# Side-chain swaps in a nanobody against a GntR-family regulator

The target was a bacterial transcriptional regulator of the GntR family.

Target sequence: MEIVISNSSGKPIYEQIADQLRAAVLAGDLCAGEQLPSIRSLATSLRISAITTKRAYAELEAQGILETVPGKGCFVAGVDPGLLREEQLRRVEAALAQAVTVARTAAIDSQQLHEMLDLILEEEH

Starting nanobody, numbered sequentially along the chain: QVQLQESGGGLVQAGESLRLSCAASGGTSSIALMGWFRQAPGKEREFVASIWVSIGVTYAMDFVKGRFTISRDNSKNTLYLQMNSLKPEDTAVYYCAATKSHDGDPSEDSWDYWGQGTQVTVSS

In silico complex, binder last:
Amino acid sequence: MEIVISNSSGKPIYEQIADQLRAAVLAGDLCAGEQLPSIRSLATSLRISAITTKRAYAELEAQGILETVPGKGCFVAGVDPGLLREEQLRRVEAALAQAVTVARTAAIDSQQLHEMLDLILEEEH
Amino acid sequence: QVQLQESGGGLVQAGESLRLSCAASGGTSSIALMGWFRQAPGKEREFVASIWVSIGVTYAMDFVKGRFTISRDNSKNTLYLQMNSLKPEDTAVYYCAATKSHDGDPSEDSWDYWGQGTQVTVSS
Repeated sequence: MEIVISNSSGKPIYEQIADQLRAAVLAGDLCAGEQLPSIRSLATSLRISAITTKRAYAELEAQGILETVPGKGCFVAGVDPGLLREEQLRRVEAALAQAVTVARTAAIDSQQLHEMLDLILEEEH
Repeated sequence: QVQLQESGGGLVQAGESLRLSCAASGGTSSIALMGWFRQAPGKEREFVASIWVSIGVTYAMDFVKGRFTISRDNSKNTLYLQMNSLKPEDTAVYYCAATKSHDGDPSEDSWDYWGQGTQVTVSS
């Protein structure tokens, strides 16, 4: 996975970081017990303040996504399988919503969208 | 032991592009950070760019920002450096490096594993 920060997104930077990490954990892209960079190391790499990074990690810890082990670092917590499935569904729904938005702008109707989806599904064989 | 093998170096003209690869093998599941360094003749080895393995966050020095892109293939433990708009001052031996440390400055010279290097020569 790859964290992307946008100054034009309208969301606070800490929320952008937290949302992306949470999505990756719930999608199974980051596994339980996996160690993350320290707050300082990540802040250096992202060229942002340590305070911003600490806030993102603190929110994820409060949500049960990350665990801090004093003296050892920050780790991905064990996550309920039902939450993983819910995030996978959310990813699919987000992609579909984006496709619908583009289609409406292009005056592509529901029947055309269904035909396009059917063709895409057949090509995945 | 982690082993790193670079490839993709060569001779190119200024303005051209080149892509370096670094294949990692051995106990690679514990690698936290991978990166590229370079050493021009008569100069000290210098940090170029790095990527955090788990989360894909990258960092590159200002002298290559916008021209070089570091990336990694998650499934093959292969690190890449895409070098665009190459200049004669980019001529150097390029080294792949890795560390197991999750705490540290990516630009510091404390990395656990090193490749043998691949030569990049940019002619005017």

None of these binders was made or tested, so all structures and binding effects are predictions.

## Step 1: D103L

Binder Asp103, in CDR3, lay against target Ser38 and hydrogen-bonded to it. The swap was computed to be unfavorable, and no reliable binding pose emerged. Leucine's side chain cannot accept a hydrogen bond, which probably mattered beside this serine.

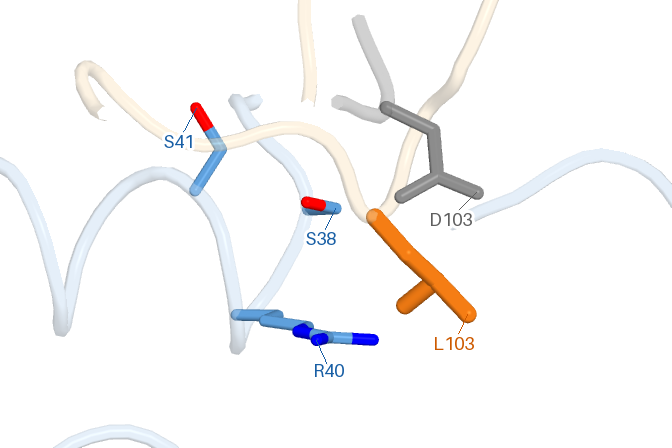
D103L near target Ser38, Arg40 and Ser41, with the old side chain gray, the new one orange and target residues blue. The close-ups each come from a single predicted structure, whose polar contacts are dashed; only those that persist from model to model count as bonds in the text.

## Step 2: D109E

Binder Asp109, also in CDR3, had no lasting contact with the target. Lengthening it was computed to be favorable, and Glu109 joined the running best. The glutamate made no steady contact either, but binder Pro106 now rested on target Thr44, suggesting an indirect effect on the loop.

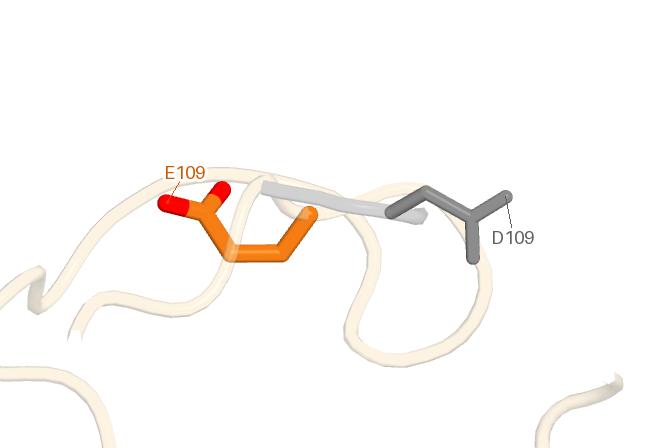
D109E, with no target residue close enough to draw.

## Step 3: I55D, G56D, G104S

In CDR2, Ile55 nestled against target Met1, Leu30, Pro37 and Leu42, while Gly56 grazed Met1 and Glu2. The backbone of binder Gly104 hydrogen-bonded to target Ser41. The trio was computed to be strongly unfavorable, leaving the pose uncertain. Placing charge in a hydrophobic patch was a plausible cause, though no swap was isolated.

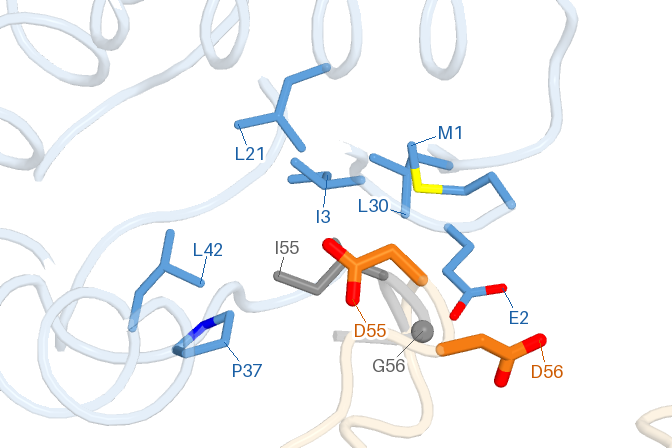
I55D and G56D near target Met1, Glu2, Leu30, Pro37 and Leu42.

## Step 4: W52F, G56K

Binder Trp52 lay on target Pro37 and Ser41 and hydrogen-bonded to Ser45; binder Gly56 only brushed Met1 and Glu2. This pair was computed to be highly unfavorable, with no dependable pose. Phenylalanine lacks the indole hydrogen-bond donor, and lysine may have crowded the glycine site, so either could have contributed.

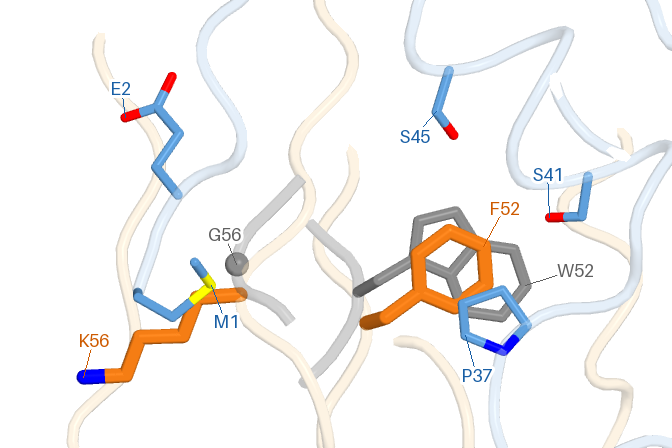
W52F and G56K near target Met1, Glu2, Pro37, Ser41 and Ser45.

## Step 5: S54L

Binder Ser54, in CDR2, skimmed target Met1, Leu30 and the loop from Glu34 to Pro37. Leucine was computed to be favorable and entered the running best. It packed against target Leu30 and Glu34, while binder His102 gained a hydrogen bond to the backbone of Gln35. The larger side chain probably reached surface that serine had left uncovered.

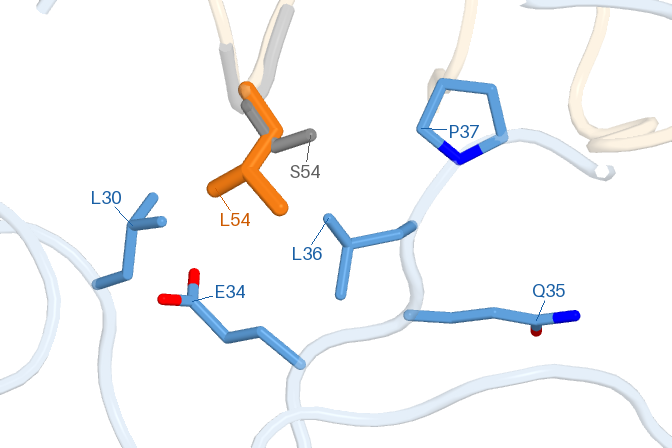
S54L beside target Leu30, Glu34, Gln35, Leu36 and Pro37.

## Step 6: I55F

Binder Ile55 sat against target Leu30 and Pro37. An aromatic ring here was computed to be strongly unfavorable, and the nanobody could no longer be placed reliably. Both side chains are hydrophobic, so size or shape was the likely problem.

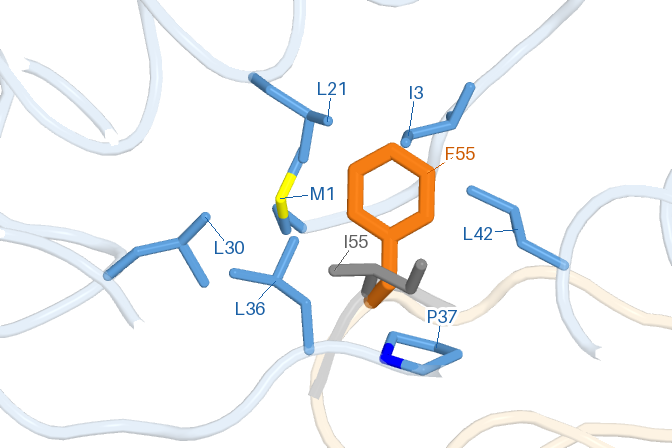
I55F among target Ile3, Leu21, Leu30, Pro37 and Leu42.

## Step 7: D105K

Binder Asp105, in CDR3, made only glancing contact with target Thr44. Reversing its charge was computed to be roughly neutral, so the running best kept aspartate. Lysine did lean on Thr44, but the position appeared fairly indifferent to the sign of the charge.

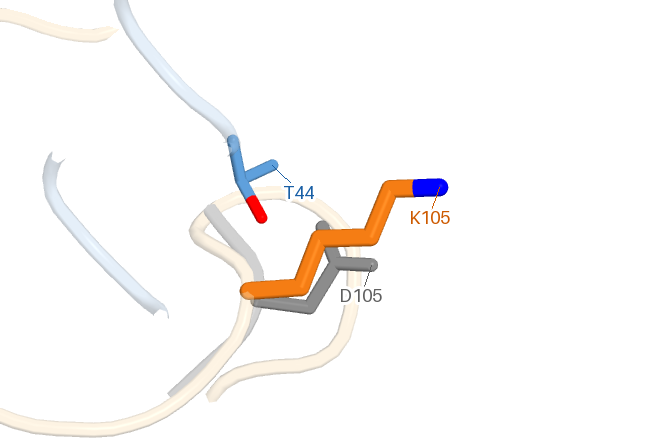
D105K beside target Thr44.

## Step 8: L54R, D105L

Binder Leu54 rested on target Leu30 and Glu34, and binder Asp105 grazed Thr44. Together the swaps were computed to be favorable, and both were carried forward.

Arg54 kept the packing while adding a salt bridge to target Glu34 and a hydrogen bond to the backbone of Asp29. Leu105 settled against target Arg40. Binder Gly56 gained a backbone hydrogen bond with target Met1, while binder His102 lost one to Ser38. Arginine's long stem and charged tip plausibly suited this partly hydrophobic, partly acidic surface, but its contribution could not be separated from leucine's.

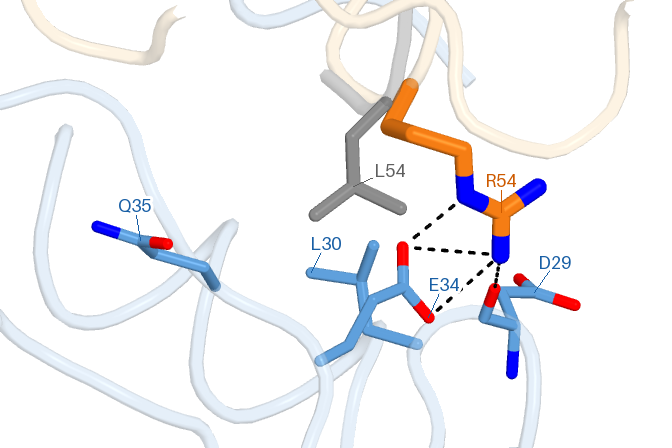
L54R beside target Asp29, Leu30, Glu34 and Gln35.

## Step 9: G56A, D103Y

Binder Gly56 shared a backbone hydrogen bond with target Met1, and binder Asp103 hydrogen-bonded to Ser38 and Ser41. The combination was computed to be very unfavorable and gave no trustworthy pose. Tyrosine may have been too bulky for the serine site, or alanine may have strained CDR2.

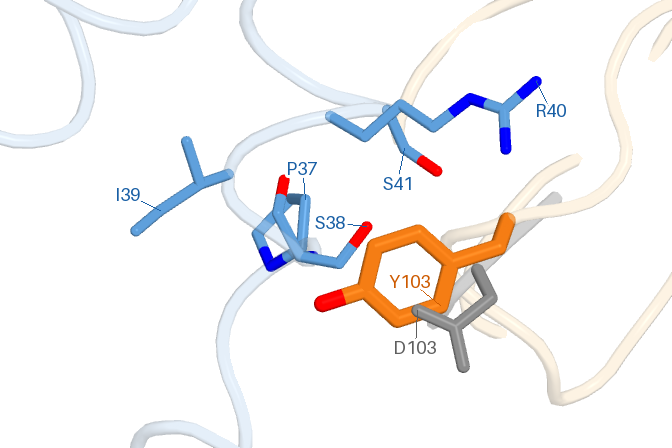
D103Y near target Pro37, Ser38, Arg40 and Ser41.

## Step 10: W111F

Binder Trp111, in CDR3, made no steady target contact. Shrinking its ring was computed to be strongly unfavorable, and the pose became uncertain. The contacts did not explain this; tryptophan may have supported the loop in this sequence.

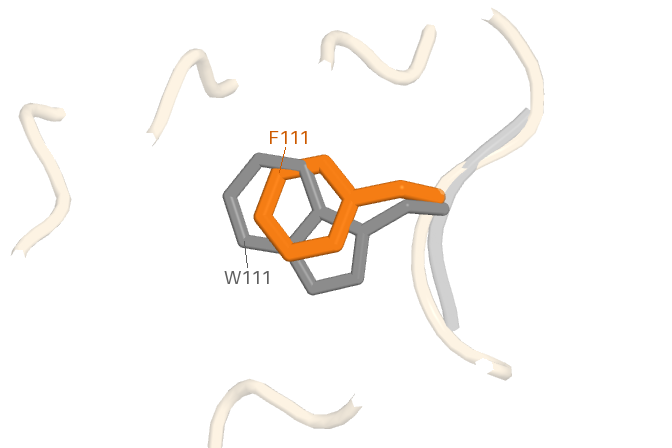
W111F, with no target residue within drawing range.

## Step 11: W52I, L105Y

Binder Trp52 covered target Pro37 and Ser41 and hydrogen-bonded to Ser45, while binder Leu105 lay against Arg40. These swaps were computed to be highly unfavorable, without a reliable pose. As in step 4, losing the indole was a plausible cause, but a second swap again clouded the reading.

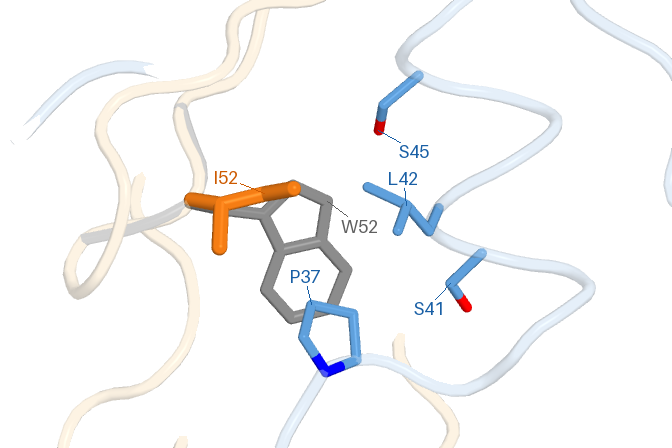
W52I near target Pro37, Ser41, Leu42 and Ser45.

## Step 12: R54Y, T58Y, H102T

Binder Arg54 engaged target Asp29, Leu30 and Glu34, and binder Thr58 brushed Ser45. Binder His102 lay along target Gln35 to Pro37, hydrogen-bonding to Gln35 and, once more, to the backbone of Ser38. The set was computed to be strongly unfavorable, with no clear placement. Giving up both the salt bridge and the histidine ring may have cost too much.

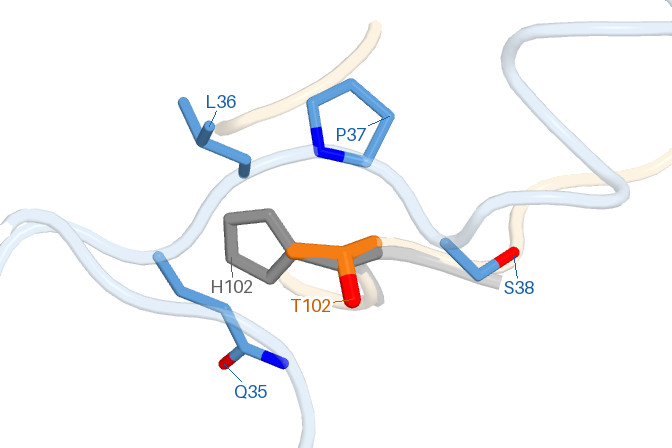
H102T beside target Gln35, Leu36, Pro37 and Ser38.

## Step 13: I55T, G56S, V57M

Binder Ile55 touched target Met1, Ile3, Leu30 and Pro37, and binder Val57 touched Ile3, Leu42, Ser45 and Leu46. The backbones of Ile55 and Gly56 hydrogen-bonded to those of target Ile3 and Met1, respectively. Rewriting this stretch was computed to be very unfavorable, and no dependable pose remained. Added polarity and altered shape probably disturbed a close hydrophobic fit.

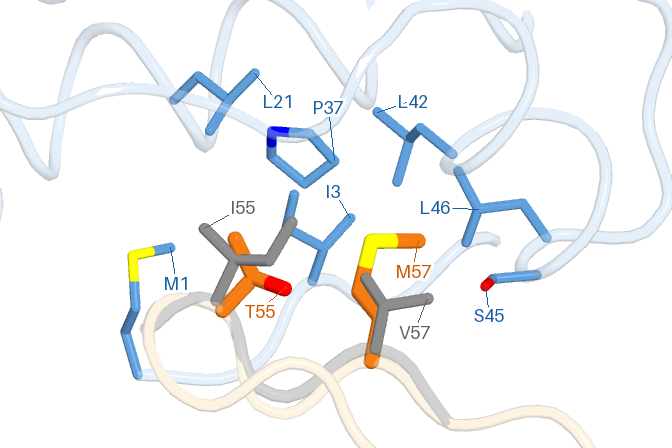
I55T and V57M among target Met1, Ile3, Pro37, Leu42 and Leu46.

## Step 14: R54Y, I55F, G104K

Binder Arg54 held its salt bridge to target Glu34, Ile55 occupied the hydrophobic patch, and Gly104 bonded through its backbone to target Ser41. The three swaps were computed to be strongly unfavorable, leaving the pose unresolved. I55F had been enough for such a loss in step 6, so little could be inferred about the others.

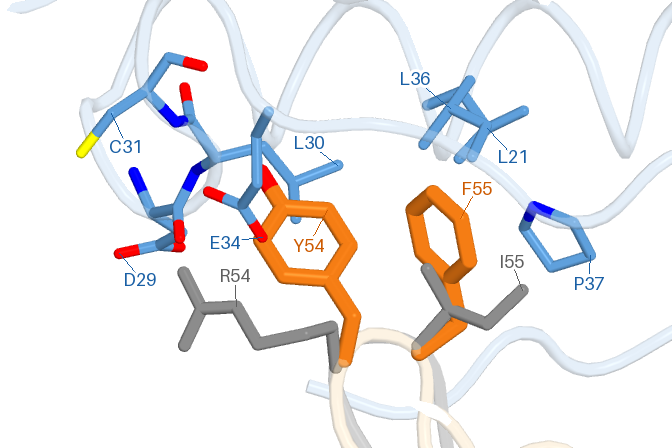
R54Y and I55F near target Asp29, Leu30, Glu34 and Pro37.

## Step 15: R54T, T58P, H102K

Binder Arg54 and His102 gripped the target's loop residues around Glu34 and Gln35, while binder Thr58 lightly touched Ser45. This variant was computed to be highly unfavorable and lacked a reliable pose. Threonine could not replace the salt bridge, lysine lacks histidine's flat ring, and proline may have distorted the strand; their separate effects were unknown.

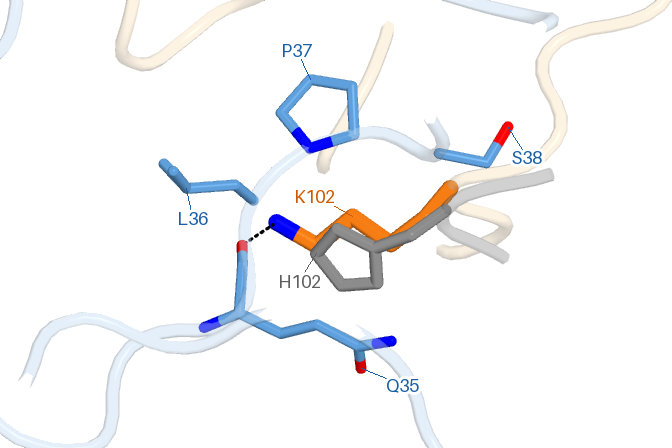
H102K beside target Gln35, Leu36, Pro37 and Ser38.

## Step 16: K100T, G104A, W111F

In CDR3, Lys100 and Trp111 had no steady target contacts, and the backbone of Gly104 hydrogen-bonded to target Ser41. The combination was computed to be favorable, and all three swaps joined the running best. Ala104 kept that bond, while Thr100 and Phe111 made no steady contact, so the contacts did not explain the gain. Because W111F alone had been strongly unfavorable, the accompanying swaps probably changed how the loop accommodated it.

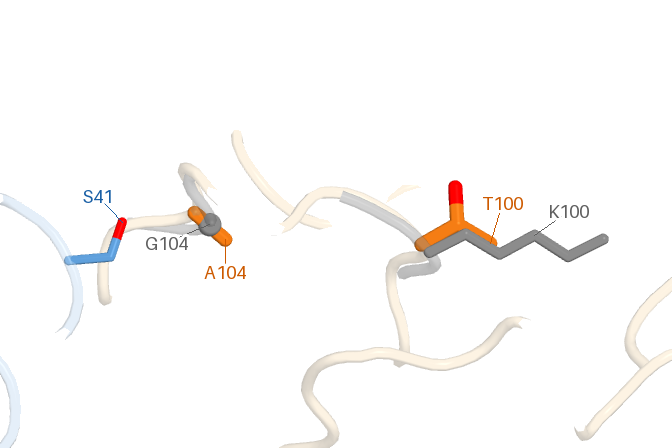
G104A and K100T, with target Ser41.

## What the predictions favor for this target

The best design came from step 16, carrying S54R, K100T, G104A, D105L, D109E and W111F. It had a confidently modelled interface and was predicted to be far more favorable than the start.

Final sequence: QVQLQESGGGLVQAGESLRLSCAASGGTSSIALMGWFRQAPGKEREFVASIWVRIGVTYAMDFVKGRFTISRDNSKNTLYLQMNSLKPEDTAVYYCAATTSHDALPSEESFDYWGQGTQVTVSS

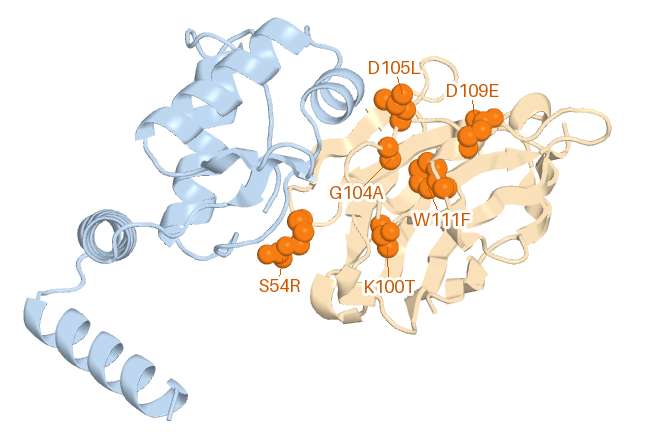
The final complex, with the target pale blue, the binder pale orange and side chains differing from the start as orange spheres.

In CDR2, the predictions favored branched aliphatic side chains, Ile55 and Val57, on the patch formed by target Ile3, Leu30, Pro37, Leu42 and Leu46. Beside them, binder Trp52 supplied a broad ring and a hydrogen bond to target Ser45. Position 54 favored a long side chain reaching target Leu30, with arginine also pairing with Glu34.

In CDR3, the favored arrangement had His102 along target Gln35 to Ser38, Asp103 hydrogen-bonding to Ser38 and Ser41, and a small residue at 104. Position 105 was more permissive, with Leu105 and Pro106 covering target Arg40 and Thr44. Binder Tyr59, Ala60 and Asp62 held target Arg47, the last through a salt bridge, but were never varied.

Single swaps argued against phenylalanine at 55, leucine at 103 and W111F on its own. Every variant replacing Trp52, Gly56 or His102 was also predicted to be much worse, though always alongside other swaps. CDR3 residues without target contacts still mattered in the models and were best judged in combination.